Substitutions in an antibody Fv designed against a Pseudomonas DUF6088 protein

The target was a DUF6088 family protein from Pseudomonas, possibly a single domain of it: MKTLPQTILEQSRQLPEGGMLAARDFLHLGSRAAVDQAFSRLAKAGLLIRVLRGLYVAPVTSRFGTRAPAVEKVVQALAQKTQDVITDSGARAANGLG

The starting Fv, with its heavy chain (HC) and light chain (LC) each numbered sequentially, was: VH: QVQLVQSGAEVKKPGASVKVSCKASGYIFTLFDISWVRQAPGQGLEWMGVIDGGGYTDYAQKLQGRVTMTTDTSTSTAYMELRSLRSDDTAVYYCARTVLALMVVWGQGTTVTVSS VL: DIQMTQSPSSLSASVGDRVTITCRASEDIFVGLSWYQQKPGKAPKLLIYAISVRNTGVPSRFSGSGSGTDFTLTISSLQPEDFATYYCQQDSTYETFGQGTKLEIK

Predicted complex (target, then binder):
């Protein structure tokens, strides 16, 4: 049986450098408080890096240690994620005859 | 178009409470967070806290215990209540729709004056 | 709490000038830095997020740069509508704003 932190870490390892994990995408696995706590503990342990409130990236790991993902890759991923959220929201509002 | 319309100006005495409303339109209310920011006269912006679509809240440390943020999803309205008011709580209070952690659309502001 | 210190607190400039405003975080905030513009009597407006990404509709004369703890907002050729107060904000651990930089016409 996998714990919530184990599930988060497993998913983080499947992302390319600069790929993001949003706490809001894990609410099927626990309460908002439990999910936020899991992410916070992983970040405190150095296993994730906080980008913004509720948004995280994995460090780049090798046999020689860990480092933060390249800033340019994180900025690009964040810009894409932000635009995706805006686009989805606009489509939903238009379809709802807002 | 996304719009946030706030309640009108309030004048309060020290020790009272104020509850500011923020009515949202143009989007599915529960999909995005509402942040609250205040600005004392001639001063900078101060983040107060955030409430998500499910009612989860996170408050600025200095306001913990005095502030309560709520929503009414049936009316697409967010509320911010500040208790035990002091003269230094005099400010314009803003709500903002938050995309991820970014305050993209802002309400017009609500002036709250706390005076004897 | 992460403290954000802007400099200068105010400056005067002429239309056409290149203007830089700096923001320093008390600890590493990685990429979690935004810039807001506020005109008197108006709500703030998001200009830049993630250090350097312009929000929709923001003119290309606005650019952001920096990393870690030190960040800069640059306006490459100042226009009359750019006279306002500018705020940086971090969102790495709770949101905090800088004190603001008031940009006035010379």
């Amino acid at each position: 049986m996998k714990t919530l932190p184990q599930t988060i870490l497993e998913q983080s390892r499947q992302l390319p450098e600069g790929g993001m994990l949003a706490a809001r995408d894990f609410l099927h696995l626990g309460s908002r408080a439990a999910v936020d706590q899991a992410f916070s503990r992983l970040a405190k342990a150095g296993l994730l890096i906080r980008v913004l409130r509720g948004l995280y990236v994995a460090p780049v790991t090798s046999r020689f240690g860990t480092r933060a993902p390249a800033v340019e890759k994180v900025v690009q991923a964040l810009a894409q994620k932000t635009q995706d959220v805006i686009t989805d929201s606009g489509a939903r509002a238009a379809n709802g005859l807002g | 178009q996304v719009q946030l319309v706030q309640s009108g100006a309030e004048v309060k005495k020290p020790g009272a409470s104020v509850k500011v409303s923020c009515k949202a339109s143009g989007y599915i209310f529960t999909l995005f967070d509402i942040s609250w920011v205040r600005q004392a006269p001639g001063q900078g912006l101060e983040w107060m806290g955030v409430i998500d679509g499910g009612g989860y809240t996170d408050y600025a440390q200095k306001l913990q215990g005095r502030v309560t943020m709520t929503t009414d999803t049936s009316t697409s309205t967010a509320y911010m209540e500040l208790r035990s008011l002091r003269s230094d709580d005099t400010a314009v209070y803003y709500c903002a729709r938050t995309v991820l952690a970014l305050m993209v659309v802002w309400g017009q502001g609500t002036t709250v004056t706390v005076s004897s | 709490d992460i403290q954000m210190t802007q400099s200068p607190s105010s400056l005067s400039a002429s239309v056409g000038d290149r203007v830089t405003i700096t923001c320093r975080a008390s600890e590493d905030i990685f990429v979690g830095l935004s810039w807001y513009q506020q005109k008197p009597g108006k709500a703030p407006k998001l200009l830049i997020y993630a250090i350097s990404v312009r929000n929709t509709g923001v003119p290309s004369r606005f650019s952001g740069s920096g990393s870690g703890t030190d960040f800069t907002l640059t306006i490459s050729s100042l226009q009359p509508e750019d006279f306002a107060t500018y705020y940086c904000q971090q969102d790495s651990t709770y949101e905090t704003f800088g004190q603001g930089t008031k940009l006035e016409i010379k």

All structures and binding effects described here were predicted by computation, and none was measured.

The first mutant, HC G53P + HC Y56D + LC D91S, ranked level with its parent, the starting design. HC position 53 made no steady contact either way. HC D56 still lay against target R32, but lost the tyrosine's contact with A33 and brought a negative charge near target D36. LC S91 gave up packing on target L52 and a backbone hydrogen bond to R53. These apparent costs did not show in the outcome, and the parent was kept.

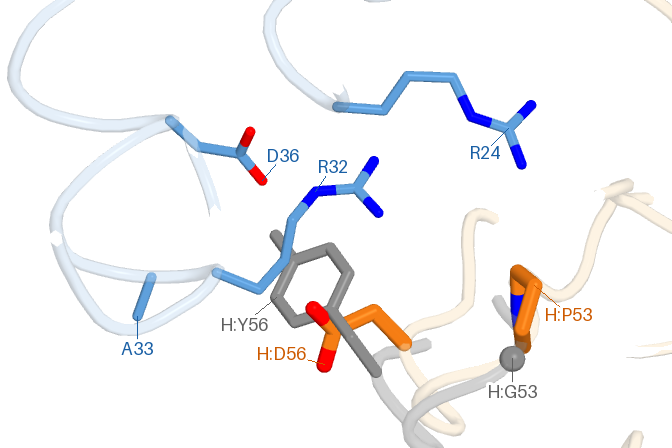
HC Y56D and HC G53P near target R24, R32, A33 and D36, with old side chains gray, new ones orange and target residues blue. Dashes in these pictures mark polar contacts in a single prediction; only those that persist from model to model count as bonds in the text.

HC D58N + HC R97P was predicted to weaken binding greatly, and the mutant could not be placed reliably on the target. In the parent, HC D58 formed a salt bridge with target R53, and HC R97 hydrogen-bonded to target S89. Asparagine lacks the charge, while proline lacks the hydrogen-bond donor and might distort CDR-H3.

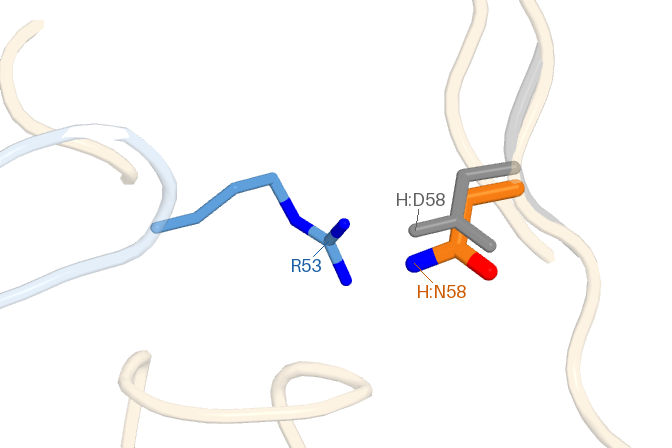
HC D58N beside target R53, overlaid on the parent's pose.

HC R97G + LC V53G also ranked far lower, with no trustworthy binding mode. The glycines removed the side chains that had bonded to target S89 and packed against target A79, respectively. Two poor mutants now shared the loss of HC R97, although neither tested it alone.

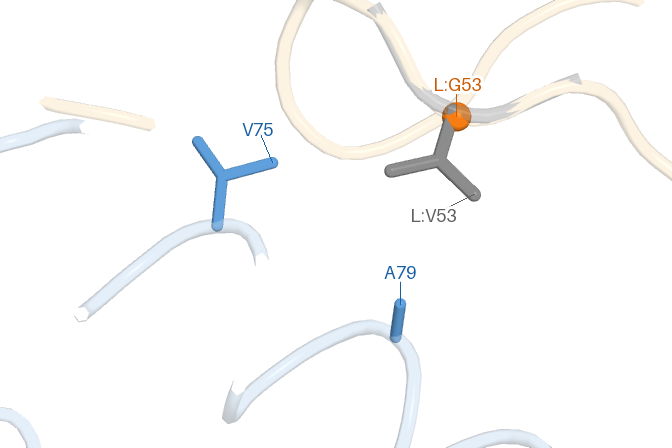
LC V53G near target V75 and A79, overlaid on the parent's pose.

HC L100F + HC L102Q was predicted to strengthen binding and became the parent. In CDR-H3, HC L100 had rested on target K81 and T82, whereas phenylalanine also reached A22, R24, L55 and V85. Its broad ring plausibly filled a site lined by nonpolar groups and the aliphatic stems of basic residues. HC Q102 replaced a glancing leucine contact with a hydrogen bond to target T82. Either substitution could have contributed, and the gain came despite LC D91 losing its backbone bond to target R53.

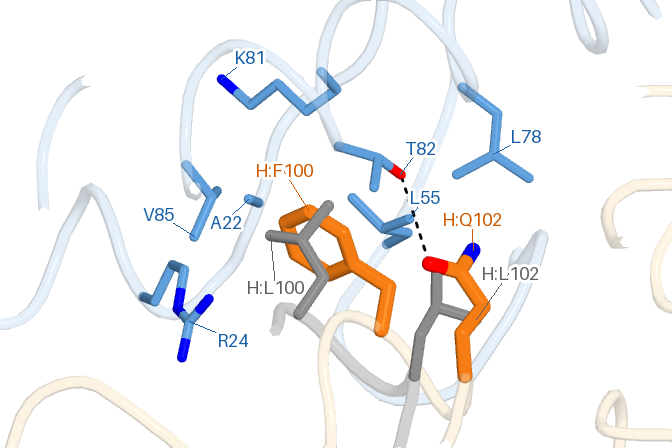
HC L100F and HC L102Q among target A22, R24, L55, L78, K81, T82 and V85.

HC Y56S + HC F100Y + LC Y49R was expected to be a weaker binder than this new parent. HC Y100 kept the phenylalanine's neighbors, though its hydroxyl may have been costly to bury. HC S56 no longer reached target R32, and LC R49 kept target T82 but lost A79. HC W47 also left target R53, and HC D52 came near the like-charged target D36, so the cause may have been spread over several sites.

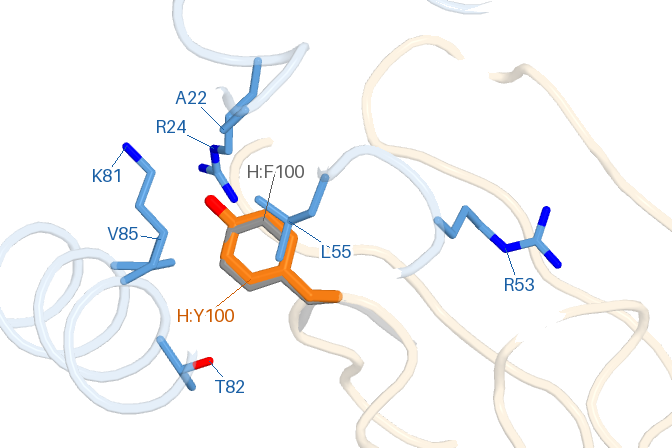
HC F100Y with target A22, R24, R53, L55, K81, T82 and V85.

HC I28T + HC V50L left predicted binding about unchanged and was not kept. In CDR-H1, HC I28 had packed on target R92 and A93, while threonine only grazed S89 and R92. HC L50 lay against target R53 as valine had, suggesting some latitude in aliphatic side chains there.

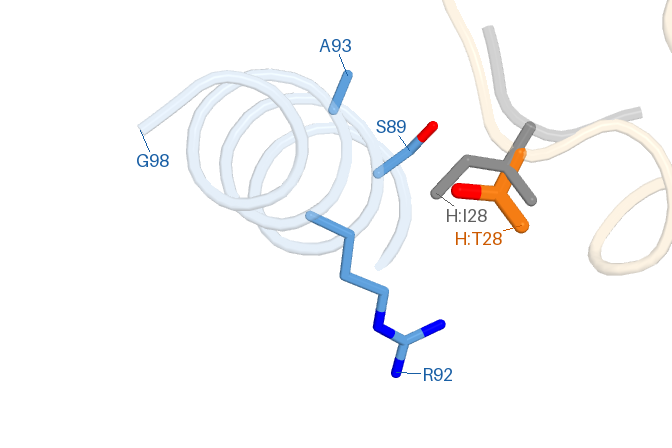
HC I28T near target S89, R92, A93 and G98.

HC L31I + HC V104D + LC S92K ranked higher and was carried forward. HC I31 kept the backbone hydrogen bond to target R24 and the packing on R92, and added S89. Nearby, HC I28 gained packing and a backbone bond with target S89, and HC F32 reached target I86, suggesting that CDR-H1 sat more snugly on this helix. HC D104 only brushed target I86, and LC K92 kept serine's backbone bond to target R50. No one substitution could be credited.

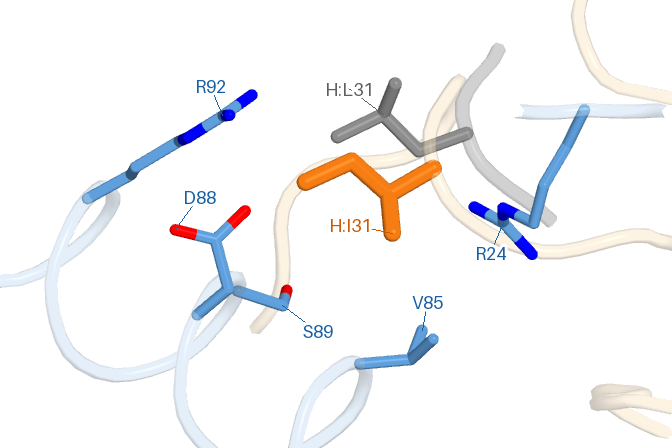
HC L31I with target R24, V85, D88, S89 and R92.

Predicted binding weakened sharply with HC I28V + HC F32L + HC Y56T, which gave no reliable complex. All three side chains shrank. HC I28 and HC F32 had together covered target V85, I86, S89, R92 and A93, and HC Y56 had covered target R32 and A33. Since position 56 had tolerated aspartate, thinner CDR-H1 packing was a reasonable suspect.

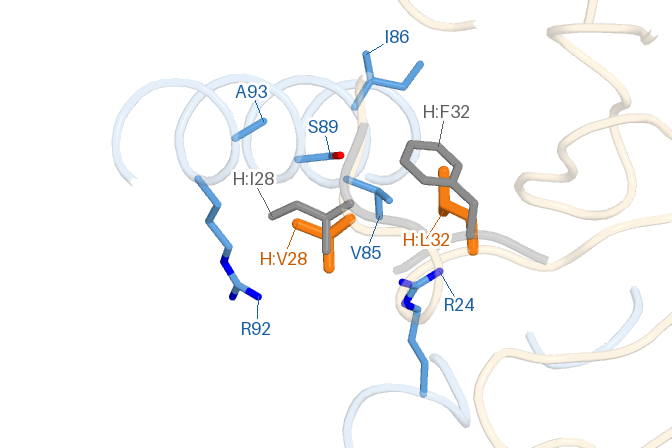
HC F32L and HC I28V near target V85, I86, S89, R92 and A93, overlaid on the parent's pose.

HC I31F + LC V31E + LC Y49S + LC V53Y was expected to be a much weaker binder, and its placement was uncertain. LC V31 had packed on target V74 and V75, a nonpolar patch poorly suited to glutamate. LC Y49S removed a ring from target A79 and T82. The other two substitutions introduced bulky rings that may have crowded target S89 and R92 on the HC side and A79 on the LC side.

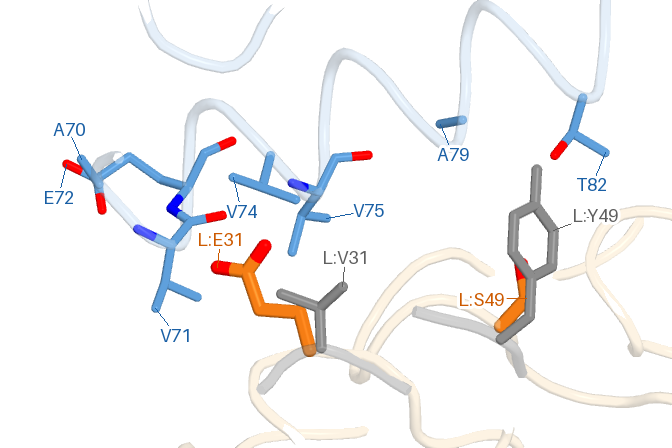
LC V31E and LC Y49S near target V74, V75, A79 and T82, overlaid on the parent's pose.

HC V99N + HC Q102S + LC F30V + LC I51W ranked far lower. It did make new contacts: HC N99 hydrogen-bonded to the backbone of target T82, and LC W51 packed on target V71 and V75. However, HC S102 lost glutamine's bond to target T82, LC V30 lost the ring's packing on target V51 and V74, and HC F100 slipped off target L52. The losses apparently outweighed the additions.

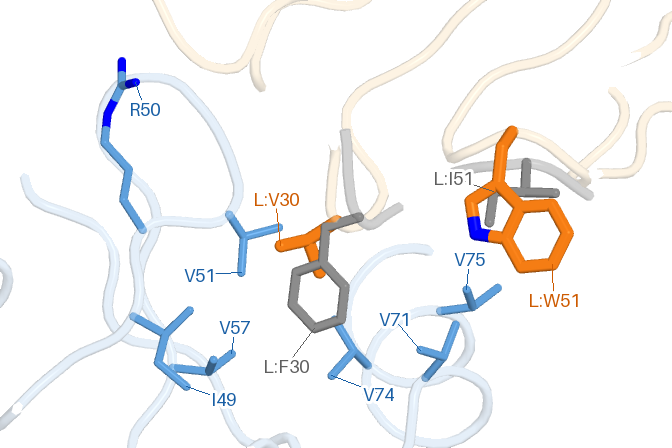
LC F30V and LC I51W near target R50, V51, V71, V74 and V75.

HC F32M + HC Y56E + HC F100R was predicted to weaken binding severely, leaving no dependable model of the complex. Three aromatic rings were removed together, from around target V85, R32 and L55. Arginine at HC 100 would also have put a positive charge into a largely nonpolar site flanked by target R24 and K81, a likely mismatch.

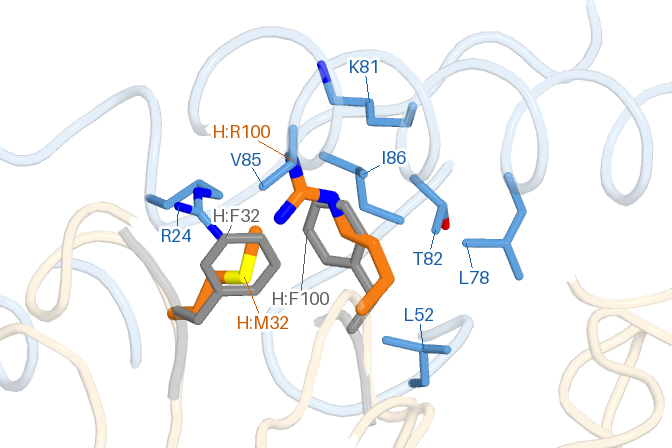
HC F100R and HC F32M near target R24, L52, L78, K81, T82, V85 and I86, overlaid on the parent's pose.

LC F30V + LC V53T ranked far below the parent and had no well-defined placement. Valine was probably too short to span target V51 and V74 as LC F30 had, consistent with the earlier mutant carrying it. Threonine preserved the shape of LC V53 but would have offered a hydroxyl to the nonpolar target A79.

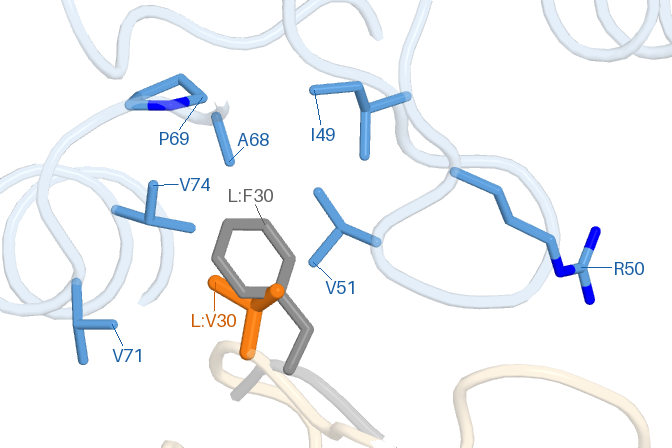
LC F30V near target R50, V51, V71 and V74, overlaid on the parent's pose.

For HC I28T + LC S52L, predicted binding hardly moved, and the parent stayed. HC T28 traded isoleucine's packing for a second hydrogen bond with target S89, this one to its backbone. LC L52 and LC A50 gained packing on target V75, while HC F100 lost target A22. The changes may have offset one another.

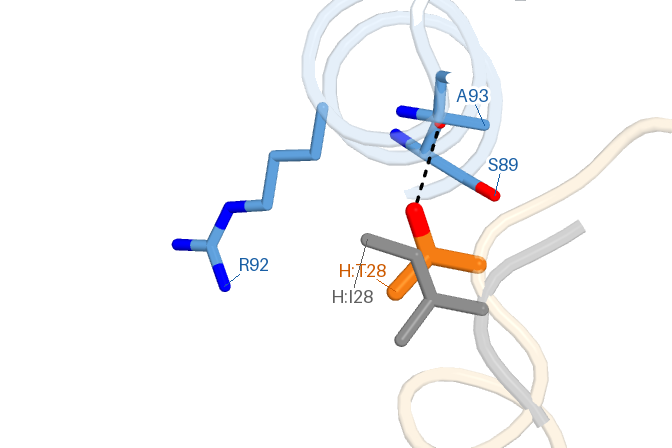
HC I28T with target S89, R92 and A93.

HC F100L + LC Y49M + LC V53T was expected to be a far weaker binder and could not be positioned with confidence. Leucine had reached much less of the target than phenylalanine at HC 100. Both LC substitutions also altered the cover over target A79, so the reversion alone could not be blamed.

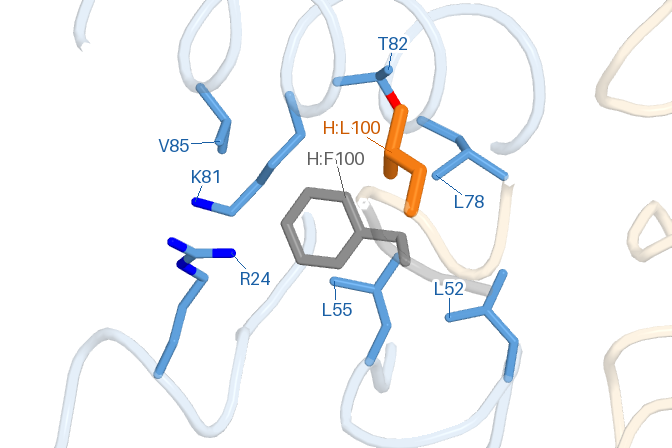
HC F100L near target R24, L52, L55, L78, K81, T82 and V85, overlaid on the parent's pose.

HC I28T + HC I31K + HC Q102I ranked alongside the parent and was set aside. HC K31 formed a salt bridge with target D88 but sat close to the positive R92, which may have cancelled the benefit. HC T28 kept the backbone bond to target S89 with less packing. HC I102 exchanged the bond to target T82 for packing on L52, as HC F100 withdrew from target L52 and L78.

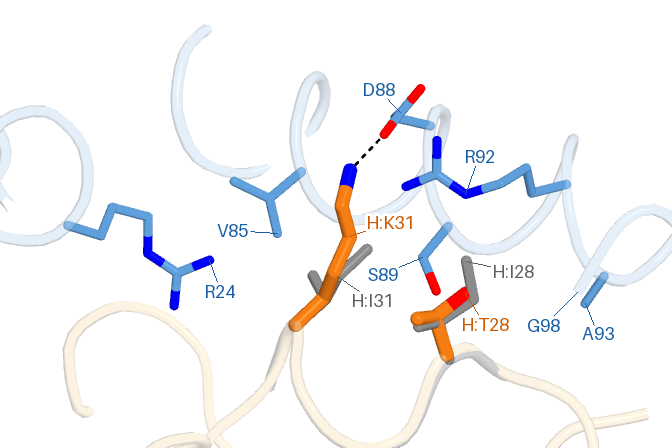
HC I31K and HC I28T near target R24, V85, D88, S89, R92 and A93.

HC D58S + HC V99P was predicted to have little effect on binding and was not adopted. HC S58 lost the salt bridge to target R53. HC P99 left target V85 but kept T82 and made a backbone bond to R24, which also gained a salt bridge from HC D33. HC D58 was therefore dispensable here, perhaps because the new bonds compensated.

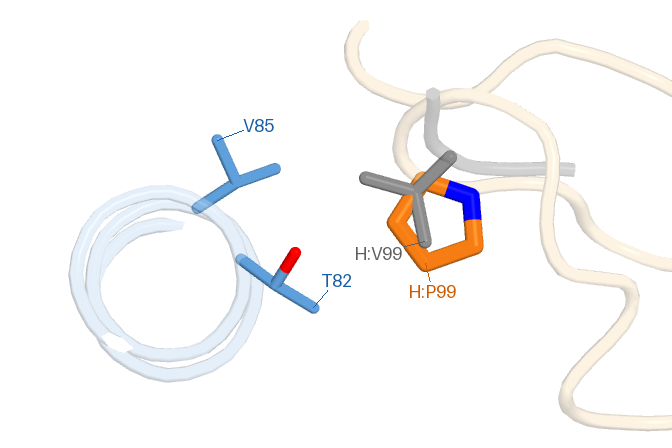
HC V99P beside target T82 and V85.

HC V50I + LC K92F ranked much lower, with no credible binding mode. HC V50 had packed on target R53, and LC K92 had bonded to target R50 through its backbone, which phenylalanine could in principle also do. The parent's contacts did not explain the drop, though crowding was possible.

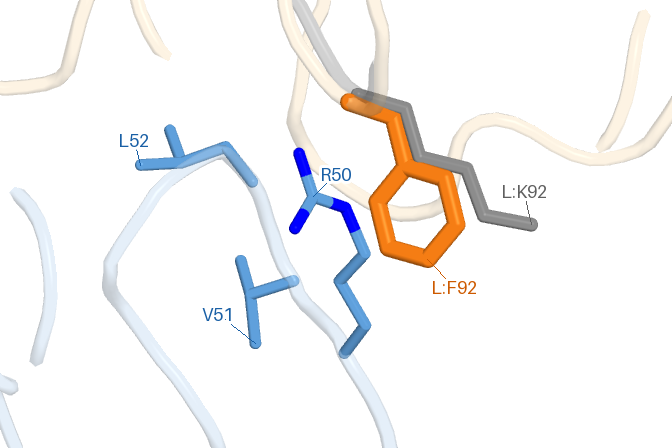
LC K92F near target R50, V51 and L52, overlaid on the parent's pose.

HC I28T + HC G53P + HC V99I + LC G32A was expected to be a stronger binder and replaced the parent. HC T28 made both hydrogen bonds with target S89 and packed on R92. HC I99 kept target V85 but lost T82, LC A32 grazed target V51, and HC P53 made no steady contact. These small shifts did not clearly explain the gain. Replacing two glycines might have stiffened the loops, but HC G53P and HC I28T had each appeared in neutral mutants, so only the combination could be credited.

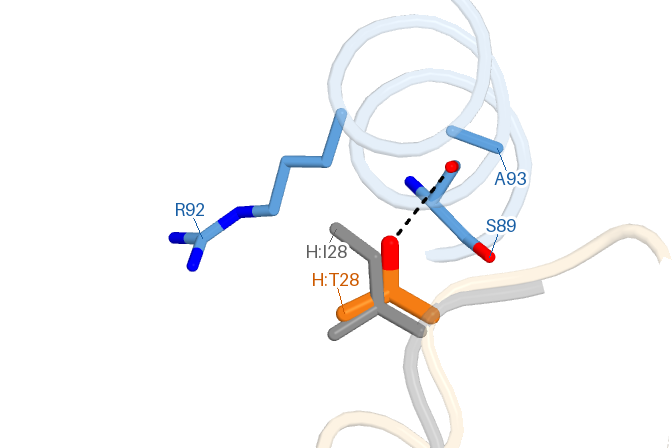
HC I28T against target S89, R92 and A93.

This mutant was the best design, ranking far higher than the start with a confidently predicted interface. It carried HC I28T + HC L31I + HC G53P + HC V99I + HC L100F + HC L102Q + HC V104D + LC G32A + LC S92K.

Its sequence was: VH: QVQLVQSGAEVKKPGASVKVSCKASGYTFTIFDISWVRQAPGQGLEWMGVIDPGGYTDYAQKLQGRVTMTTDTSTSTAYMELRSLRSDDTAVYYCARTIFAQMDVWGQGTTVTVSS VL: DIQMTQSPSSLSASVGDRVTITCRASEDIFVALSWYQQKPGKAPKLLIYAISVRNTGVPSRFSGSGSGTDFTLTISSLQPEDFATYYCQQDKTYETFGQGTKLEIK

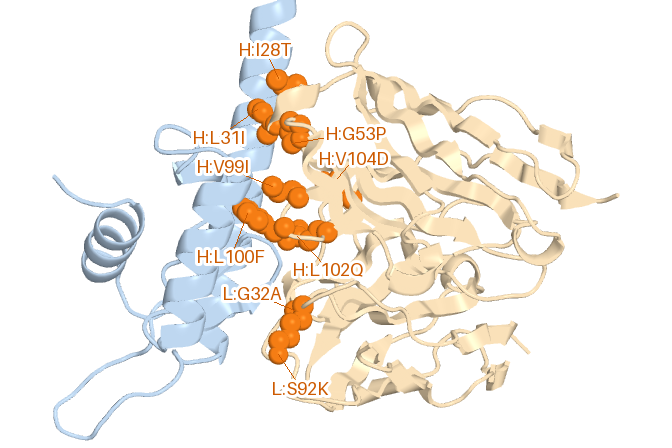
The final complex, with the target pale blue, the binder pale orange and side chains that differ from the start as orange spheres.

Overall, the predictions favored nonpolar cover of the target's helices, with polar bonds around it. They favored phenylalanine at HC 100, amid target A22, R24, L55, L78, K81, T82 and V85, and at HC 32, over target V85, I86 and S89. On the LC they favored F30 on target V51 and V74, Y49 on A79 and T82, and small nonpolar side chains at 31, 50 and 53 along the V74 to A79 stretch. HC 31 suited isoleucine and HC 99 a branched aliphatic residue, while HC 28 and HC 102 accepted either hydrogen-bonding or nonpolar side chains. The best design also paired HC D52 with target R32, and HC D58 and LC E95 with target R53.

The predictions disfavored replacing those four rings, putting charge or polarity on the nonpolar patches, and changing LC V53 or HC R97, although HC R97 made no steady target contact in the final model. Because substitutions always came in groups, these preferences were inferred from patterns across mutants, and an added contact was often not enough to raise predicted binding.